Sequential variants of a nanobody against isopentenyl-diphosphate Delta-isomerase

The target is isopentenyl-diphosphate Delta-isomerase from Pseudomonadota, possibly a single domain of it: MSERLITAIDERGDVYPVGKLEAHRRALPHLAISVFVFRGGQTLLQRRAPGKYHSPGQWANACCSHPDWQEAIATCAARRLREEMGLELPLTPAAVMDYRAEVGGGLVENERVHFFAADWPTPAPTVAPDPEEVDAYRWVDVTTLREEVAMNPDAFTPWLRIYLARAGETGIERLRASV
The starting nanobody, numbered sequentially along the chain, is the first reference: EVQLQASGGGLVQAGGSLRLSCAASGRTLSRYIIAWFRQAPGKEREFVTAINWASGRTSYTDSVKGRFTISRDNAKNTVYLEMNSLKPEDTAVYYCATLDRDSDYVSFRDPRGYYWGQGTQVTVSS

The two are predicted to dock like this:
């Protein structure tokens, strides 16, 4: 991980800059974004490249990242979706959720995550991932994804498992389990 | 049918260098990843490096980082692999490959998803 500065949150709710690795080593609360891309009942997954610092080789939703210090949340979401997956899509803001998860290597995500949803447009774009960050992608029905996570949770990032388990808190109705 | 031809292999002493070329005929928008794989005798094909054709972004397997460099030349429709500080363990047939299927699943490091051409032999003597 480069030591780029991300946005941490103190006990009073005020923001300050911190190194990305330091924030994860010390479990410091910090801002994050998470994007889900939908095509009908399917959602787009990325598999994290083997060289990623935490959760290498695990499946996650289309884009999860951290705003740079002083970067607007929506700007980060659009920028990172473009950088990681080669996609430029209109993003609809959804809810904000706080969560904490251990992500391997002694690192912890302690995030205030802002969710976004995007619809797959017509005409369809091409998914063009950055192979340094993403080593695979796939479309999967949300119902099937829930089944895969249940049967093989270690194939998925801790945060994707959390987002699906707490789908009602994401503000993204399409992630909720069917009744 | 996609045609990929790797060339530039040969015999080199340990510590030496080689440059491999991969010429591609035809082009499709669904083939955004060009990769190099290698296969040593009795081993399965293993991932070496990949390049996103459109962006020029790259990925390397750990054992070649810092020694190998992948690049592209859009005008010549060709991908190169510059191999430096070669070791006997790098001895293999080297293949260039592309993901030429439009698919709901794409995996860059999985050899089963690639379209293959003829390889080129690299032999590194100790």
């Amino acid at each position: 991980m480069s030591e780029r500065l991300i946005t941490a949150i103190d006990e009073r709710g005020d923001v300050y800059p911190v190194g990305k690795l330091e924030a994860h080593r010390r479990a410091l609360p910090h801002l994050a974004i998470s994007v889900f891309v939908f095509r009908g009942g399917q959602t787009l997954l990325q598999r994290r490249a083997p060289g990623k610092y935490h959760s290498p080789g695990q499946w996650a939703n289309a884009c999860c990242s951290h705003p740079d210090w002083q970067e607007a949340i929506a700007t980060c979401a659009a920028r990172r979706l473009r950088e990681e997956m080669g996609l430029e899509l209109p993003l609809t803001p959804a809810a904000v959720m706080d969560y904490r998860a251990e992500v391997g290597g002694g690192l912890v995500e302690n995030e205030r995550v802002h969710f976004f949803a995007a619809d797959w447009p017509t005409p369809a774009p091409t998914v063009a991932p950055d192979p340094e960050e993403v080593d695979a992608y796939r479309w999967v029905d949300v119902t099937t994804l829930r089944e895969e996570v249940a049967m093989n949770p270690d194939a998925f990032t801790p945060w994707l498992r959390i987002y699906l388990a707490r789908a009602g808190e994401t503000g993204i109705e399409r992630l909720r389990a069917s009744v | 049918e996609v045609q990929l031809q790797a060339s530039g292999g040969g015999l080199v002493q340990a510590g030496g260098s080689l440059r491999l070329s991969c010429a591609a005929s035809g082009r499709t928008l669904s083939r955004y990843i060009i990769a190099w794989f290698r296969q040593a005798p009795g081993k399965e094909r293993e991932f070496v490096t990949a390049i996103n054709w459109a962006s020029g972004r790259t990925s390397y397997t750990d054992s070649v980082k810092g020694r190998f460099t992948i690049s592209r030349d859009n005008a010549k429709n060709t991908v190169y692999l510059e191999m430096n500080s070669l070791k006997p363990e790098d001895t293999a047939v080297y293949y260039c490959a592309t993901l030429d299927r439009d698919s709901d699943y794409v995996s860059f490091r999985d050899p089963r998803g690639y379209y293959w051409g003829q390889g080129t032999q690299v032999t590194v003597s100790s």
All structures and binding effects described here are computed predictions; none has been measured.

The first variant is R57K + D104P. In the reference, R57 in CDR2 lies against D130 of the target and forms a salt bridge with it. D104 in CDR3 forms a salt bridge with target R39, and its backbone hydrogen-bonds to the backbone of W139. The variant underperforms in silico by a large margin, and the reference is unchanged. The model does not settle on a reliable placement for either new side chain, so their contacts cannot be described. K57 keeps the positive charge, whereas P104 has no charge to offer R39, which may be part of the problem, although the pair does not separate the two effects.

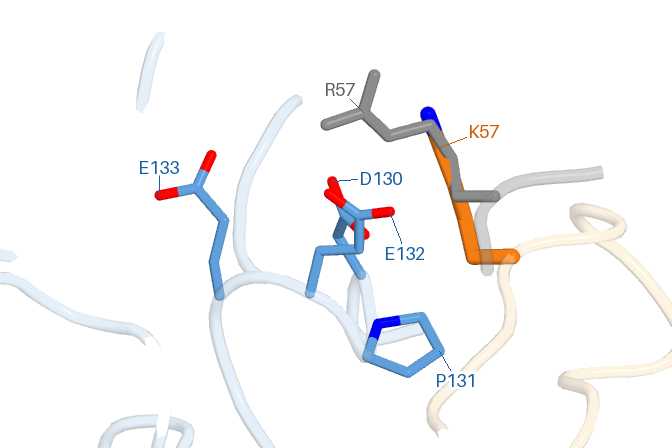
Close-up of R57K near target residues D130, P131, E132 and E133, with the old side chain in gray, the new one in orange and the target's residues in blue. Here and below, any dashes link polar atoms that lie close in one sampled model; a bond that most other predictions lack is treated as absent in the text.

The next variant carries a single substitution, D104G, at the same CDR3 position. The aspartate it removes holds the salt bridge to target R39 and the backbone hydrogen bond to W139. Predicted affinity is much lower, and the reference stays in place. Again no trustworthy pose emerges. Glycine has no side chain with which to answer the positive charge of R39, and this is the likely reason; with nothing else changed, the loss belongs to position 104.

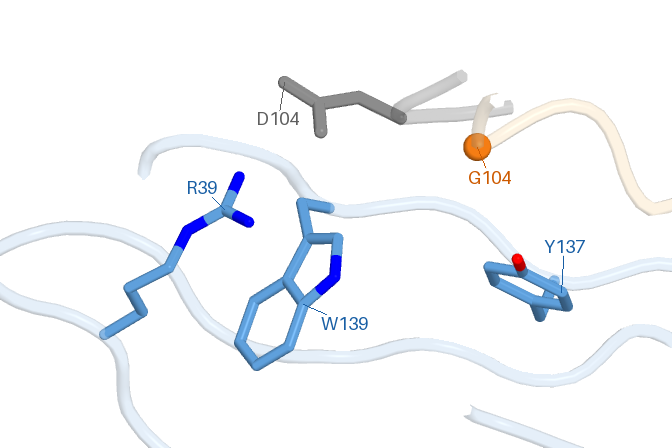
Close-up of D104G, laid onto the earlier design's pose, with target residues R39, Y137 and W139.

S59G + F108W pairs a CDR2 substitution with one in CDR3. In the reference, the S59 side chain hydrogen-bonds to the backbone of target P131 and rests against that proline. F108 sits against target P129, P131, V134 and D135, and its backbone hydrogen-bonds to that of D135. The variant performs about as well as the reference, which is therefore kept. G59 retains only slight contact with P131 and E132. W108 still covers P129, P131 and D135 and keeps the backbone bond, but no longer reaches V134. Elsewhere, the N52 side chain loses its hydrogen bond to the backbone of P129, while that of R57 gains bonds to the backbones of R82, E83 and A128. The even result probably reflects one large aromatic ring standing in for another, with gains and losses elsewhere roughly balancing.

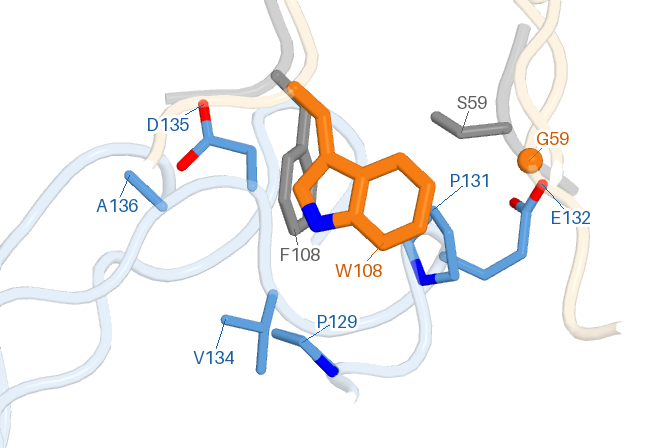
Close-up of F108W and S59G with target residues P129, P131, E132, V134, D135 and A136.

R57S + R101K replaces two arginines. R57 has its salt bridge to target D130, while R101, in CDR3, has no lasting contact with the target. This variant outperforms the reference in silico and becomes the new reference. S57 now hydrogen-bonds to D130, and K101 makes only marginal contact with T126 and Y137. A short hydroxyl side chain may satisfy D130 without the bulk of arginine, though the contribution of R101K is not isolated.

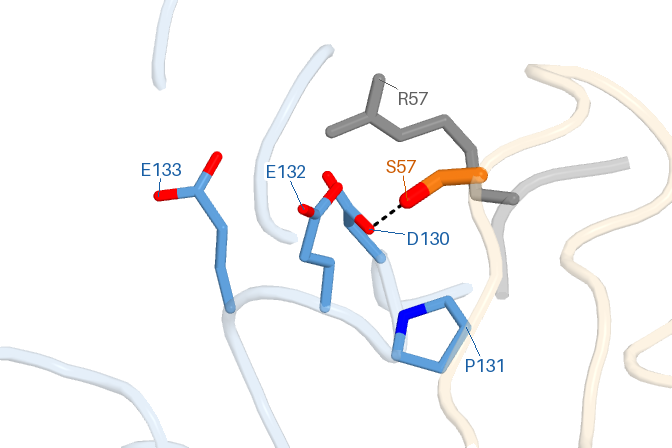
Close-up of R57S with target residues D130, P131, E132 and E133.

S57Q + S107L acts on two serines. S57 hydrogen-bonds to target D130, and S107 in CDR3 hydrogen-bonds to target R47. Predicted affinity drops far below that of the reference, which stands. Neither new side chain is placed with confidence. Leucine cannot hydrogen-bond through its side chain, so the loss of the R47 contact is a plausible factor, but the longer Q57 could equally be responsible.

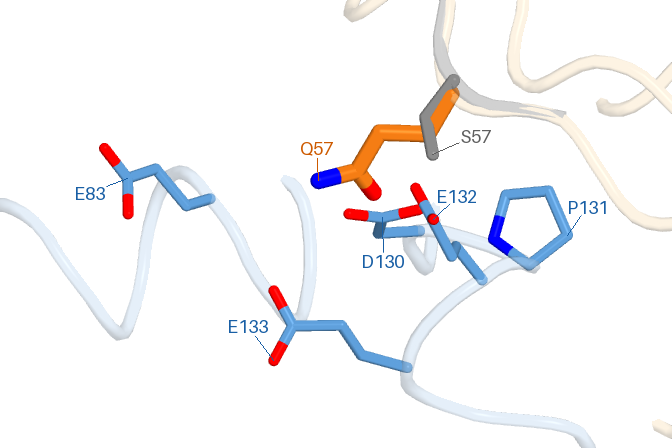
Close-up of S57Q, laid onto the earlier design's pose, with target residues E83, D130, P131, E132 and E133.

D104E + S107G lengthens the acid at 104 and removes the side chain at 107. The residues being replaced supply the salt bridge to target R39, the backbone bond to W139 and the hydrogen bond to R47. The variant falls far short of the reference in silico, and nothing is carried forward. The pose is too uncertain to read new contacts from. Glutamate has the same charge as aspartate but is longer, so charge alone may not be enough at 104; the loss of the S107 hydroxyl is an alternative explanation.

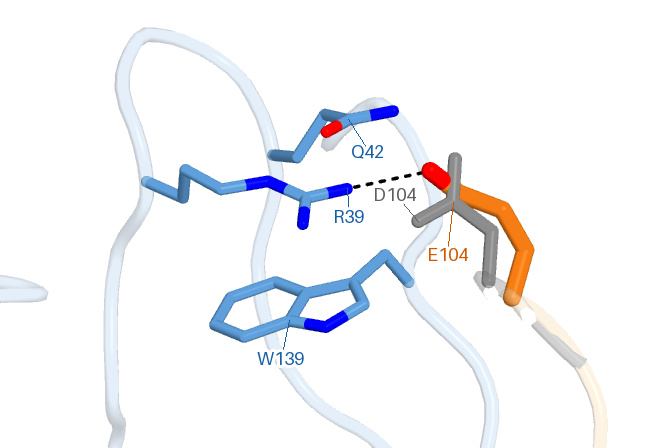
Close-up of D104E with target residues R39, Q42 and W139.

S59M + V106K places a larger side chain in CDR2 and a charged one in CDR3. S59 rests against target P131. V106 lies against target Y137, and the two residues also share a backbone-to-backbone hydrogen bond. Predicted affinity is much lower, leaving the reference as it was. Neither M59 nor K106 has a dependable modelled position. One possible reason is that lysine puts a charge where a hydrophobic side chain had met an aromatic ring, but M59 may contribute as well.

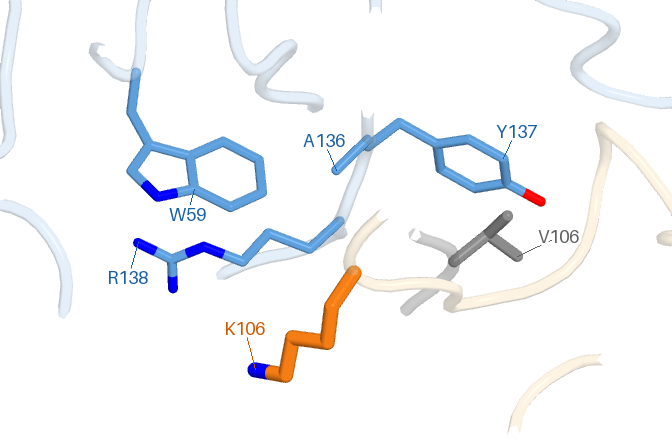
Close-up of V106K, laid onto the earlier design's pose, with target residues W59, A136, Y137 and R138.

I51K + D104N combines a CDR2 substitution with another at 104. I51 has no lasting contact with the target, whereas D104 has its salt bridge to R39 and backbone bond to W139. The variant underperforms in silico, and the reference is retained. K51 is still without a steady partner. N104 hydrogen-bonds to R39 and keeps the backbone bond to W139, so what disappears there is the negative charge. A neutral hydrogen bond probably compensates R39 less well than a salt bridge does, although K51 was introduced at the same time.

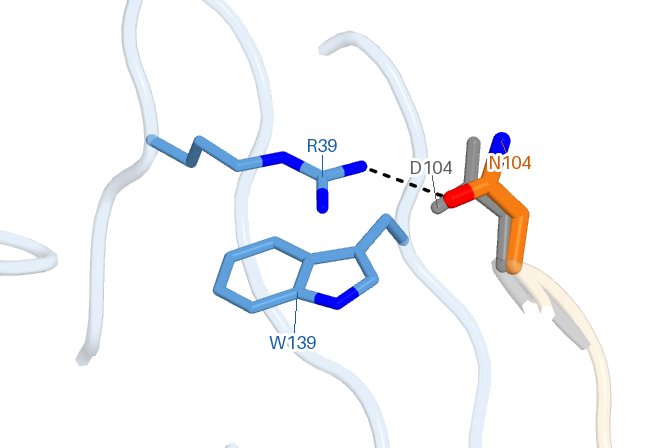
Close-up of D104N with target residues R39 and W139.

I33V + L99Q changes CDR1 and CDR3 together. I33 has only a glancing contact with target P129, and L99 has no lasting one. Predicted affinity is higher than that of the reference, and the variant takes its place. V33 now sits against A128 and P129, the Q99 side chain hydrogen-bonds to the backbone of V127, and the unchanged A50 comes to rest on P131. The polar amide of Q99 can use a backbone group that leucine cannot, which may help, but the two substitutions are not separated.

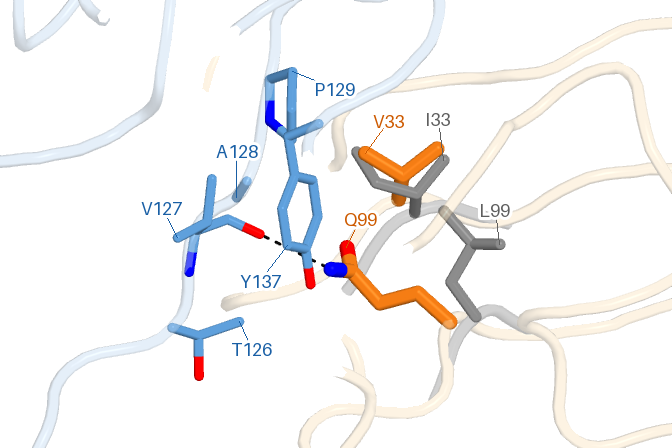
Close-up of I33V and L99Q with target residues T126, V127, A128, P129 and Y137.

D104R is a single substitution that reverses the charge at 104. The aspartate has its salt bridge to target R39, the backbone bond to W139 and, in this reference, side-chain contact with W139 as well. The variant underperforms in silico, and the reference does not change. R104 keeps the backbone bond but places a positive charge close to that of R39. Repulsion between like charges, in place of attraction, is the likely reason.

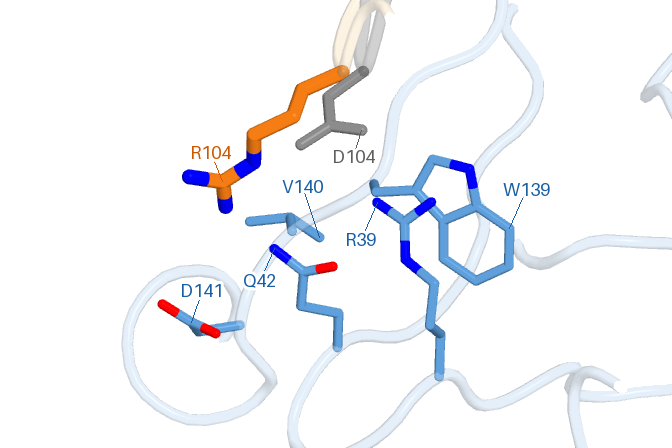
Close-up of D104R with target residues R39, Q42, W139, V140 and D141.

S57Y, also on its own, puts an aromatic ring in CDR2 where S57 hydrogen-bonds to target D130. Predicted affinity is far lower, and the reference holds. Y57 lies against D130 without the hydrogen bond. Contact alone seems a poor substitute for a polar interaction with this acidic residue, and the added bulk may also be unwelcome.

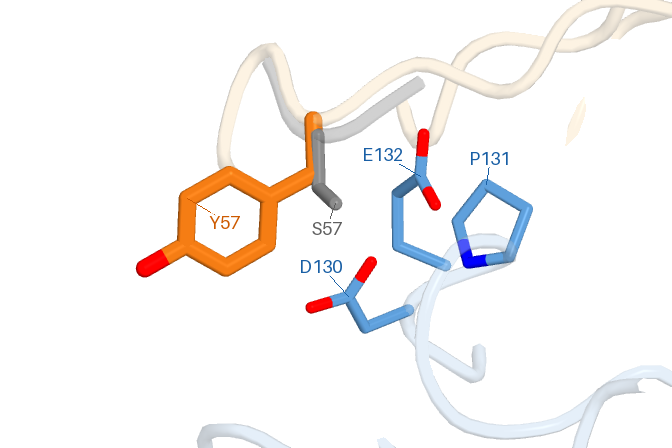
Close-up of S57Y with target residues D130, P131 and E132.

R31N + N52Y affects CDR1 and CDR2. R31 makes slight contact with target T126 and A128, while the N52 side chain hydrogen-bonds to the backbones of A128 and P129. In silico the variant does far worse than the reference, which remains. Neither new residue is confidently positioned. Tyrosine is much larger than asparagine and lacks its amide, so the bonds to the A128–P129 stretch may be lost; the share due to R31N is unknown.

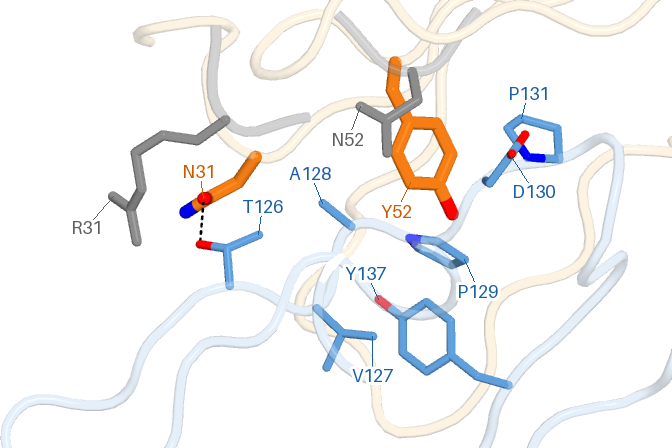
Close-up of N52Y and R31N with target residues T126, V127, A128, P129, D130, P131 and Y137.

I51L + R109H involves two residues with little hold on the target: I51 grazes P131, and R109, in CDR3, grazes P50 and D135. The variant is level with the reference in predicted affinity and is not carried forward. L51 has no lasting contact, while H109 rests against D135. Since neither original residue contributes much contact, a small effect is unsurprising.

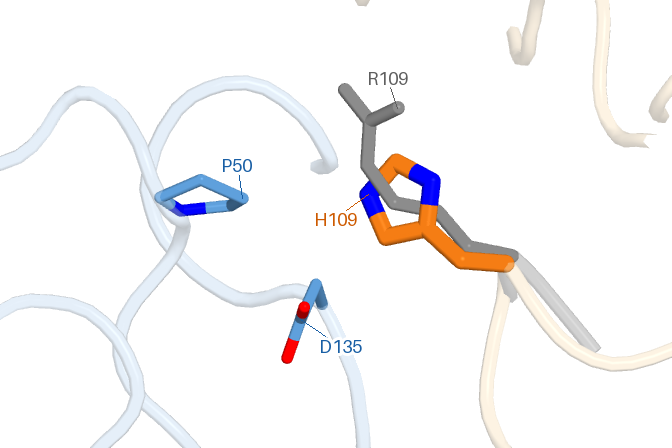
Close-up of R109H with target residues P50 and D135.

Y32W + T58Y enlarges one side chain in CDR1 and one in CDR2. Y32 lies against target T126, and T58 makes minor contact with P131 and E132. Predicted affinity is lower, so the reference stays. W32 loses T126, and Y58 touches P131 and E132 no more firmly than threonine did. S57 gains contact with D130, but V33 no longer meets A128 or P129, and A50 no longer meets P131. The added bulk apparently brings no new anchoring, though which substitution does the harm is unresolved.

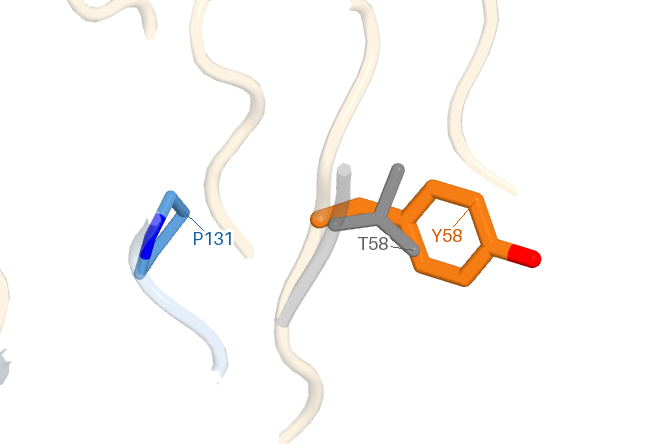
Close-up of T58Y with target residue P131.

V106F is a single substitution in CDR3, where V106 sits against target Y137 and shares a backbone-to-backbone hydrogen bond with it. The variant outperforms the reference in silico and replaces it. F106 keeps both interactions and also covers P129. S57 gains contact with P131 and E132, whereas V33 loses A128 and P129, and A50 loses P131. The larger aromatic surface at 106 probably outweighs those losses.

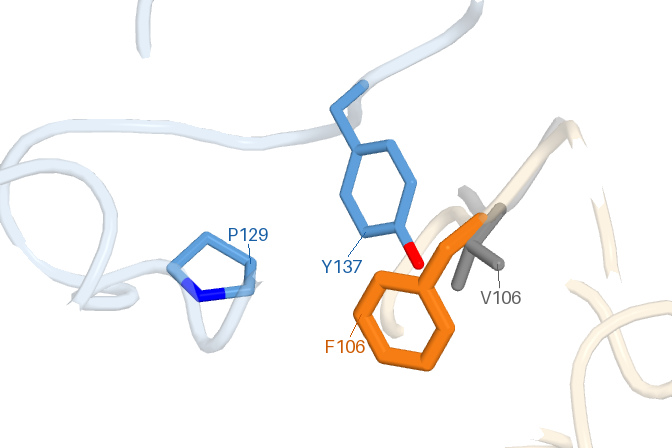
Close-up of V106F with target residues P129 and Y137.

S57T + F106A adds a methyl group in CDR2 and removes a ring in CDR3. S57 hydrogen-bonds to target D130 and touches P131 and E132; F106 covers P129 and Y137 and has its backbone bond to Y137. Predicted affinity falls far below the reference, which is kept. T57 retains the hydrogen bond and lies against D130, but gives up P131 and E132. A106 keeps the backbone bond and some contact with Y137, but not P129. The loss of aromatic surface is a likely contributor, with the effect of S57T unseparated.

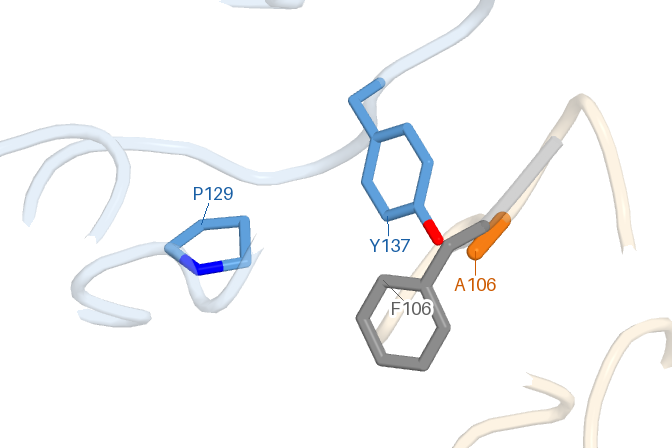
Close-up of F106A with target residues P129 and Y137.

The best design overall is therefore the V106F variant, which differs from the starting nanobody by I33V, R57S, L99Q, R101K and V106F and has a far higher predicted affinity. Its sequence is: EVQLQASGGGLVQAGGSLRLSCAASGRTLSRYVIAWFRQAPGKEREFVTAINWASGSTSYTDSVKGRFTISRDNAKNTVYLEMNSLKPEDTAVYYCATQDKDSDYFSFRDPRGYYWGQGTQVTVSS

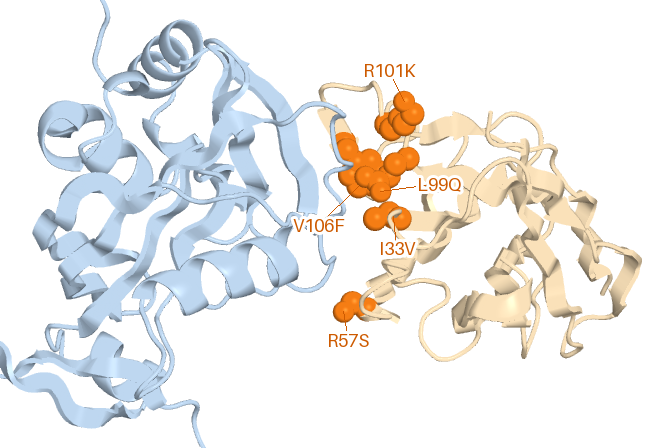
The whole final complex, with the target in pale blue, the binder in pale orange and the side chains that differ from the start shown as orange spheres.

Taken together, the predictions favor a binder whose CDR3 runs along target residues D135 to W139 while CDR2 meets the loop from A128 to E132. Position 104 is the most demanding: it calls for aspartate, facing R39. Glycine and arginine each lower predicted affinity on their own, and proline, glutamate and asparagine do no better in pairs. Backbone hydrogen bonding to W139 is not sufficient, since the arginine and asparagine variants keep it and still lose ground.

Position 106 favors a large aromatic side chain over P129 and Y137. Phenylalanine improves on valine by itself, while alanine and lysine appear only in pairs that fare far worse. Position 108 also suits an aromatic residue against the prolines, and tryptophan seems an acceptable alternative to phenylalanine.

At position 57, a small polar residue that hydrogen-bonds to D130 is preferred. Tyrosine is strongly disfavored on its own; arginine gives way to serine in a paired improvement, and lysine, glutamine and threonine occur only in losing pairs. Serine at 107, bonded to R47, and asparagine at 52, bonded to the A128–P129 backbone, are best kept, though every change there came with another. Glutamine at 99 offers a further bond to the V127 backbone, but its benefit is not separated from that of I33V.

What to avoid is a missing or reversed charge opposite R39, a bulky ring beside D130 and, more tentatively, a charged or small side chain over Y137. Positions 51 and 109 tolerate modest changes and appear to offer little to gain.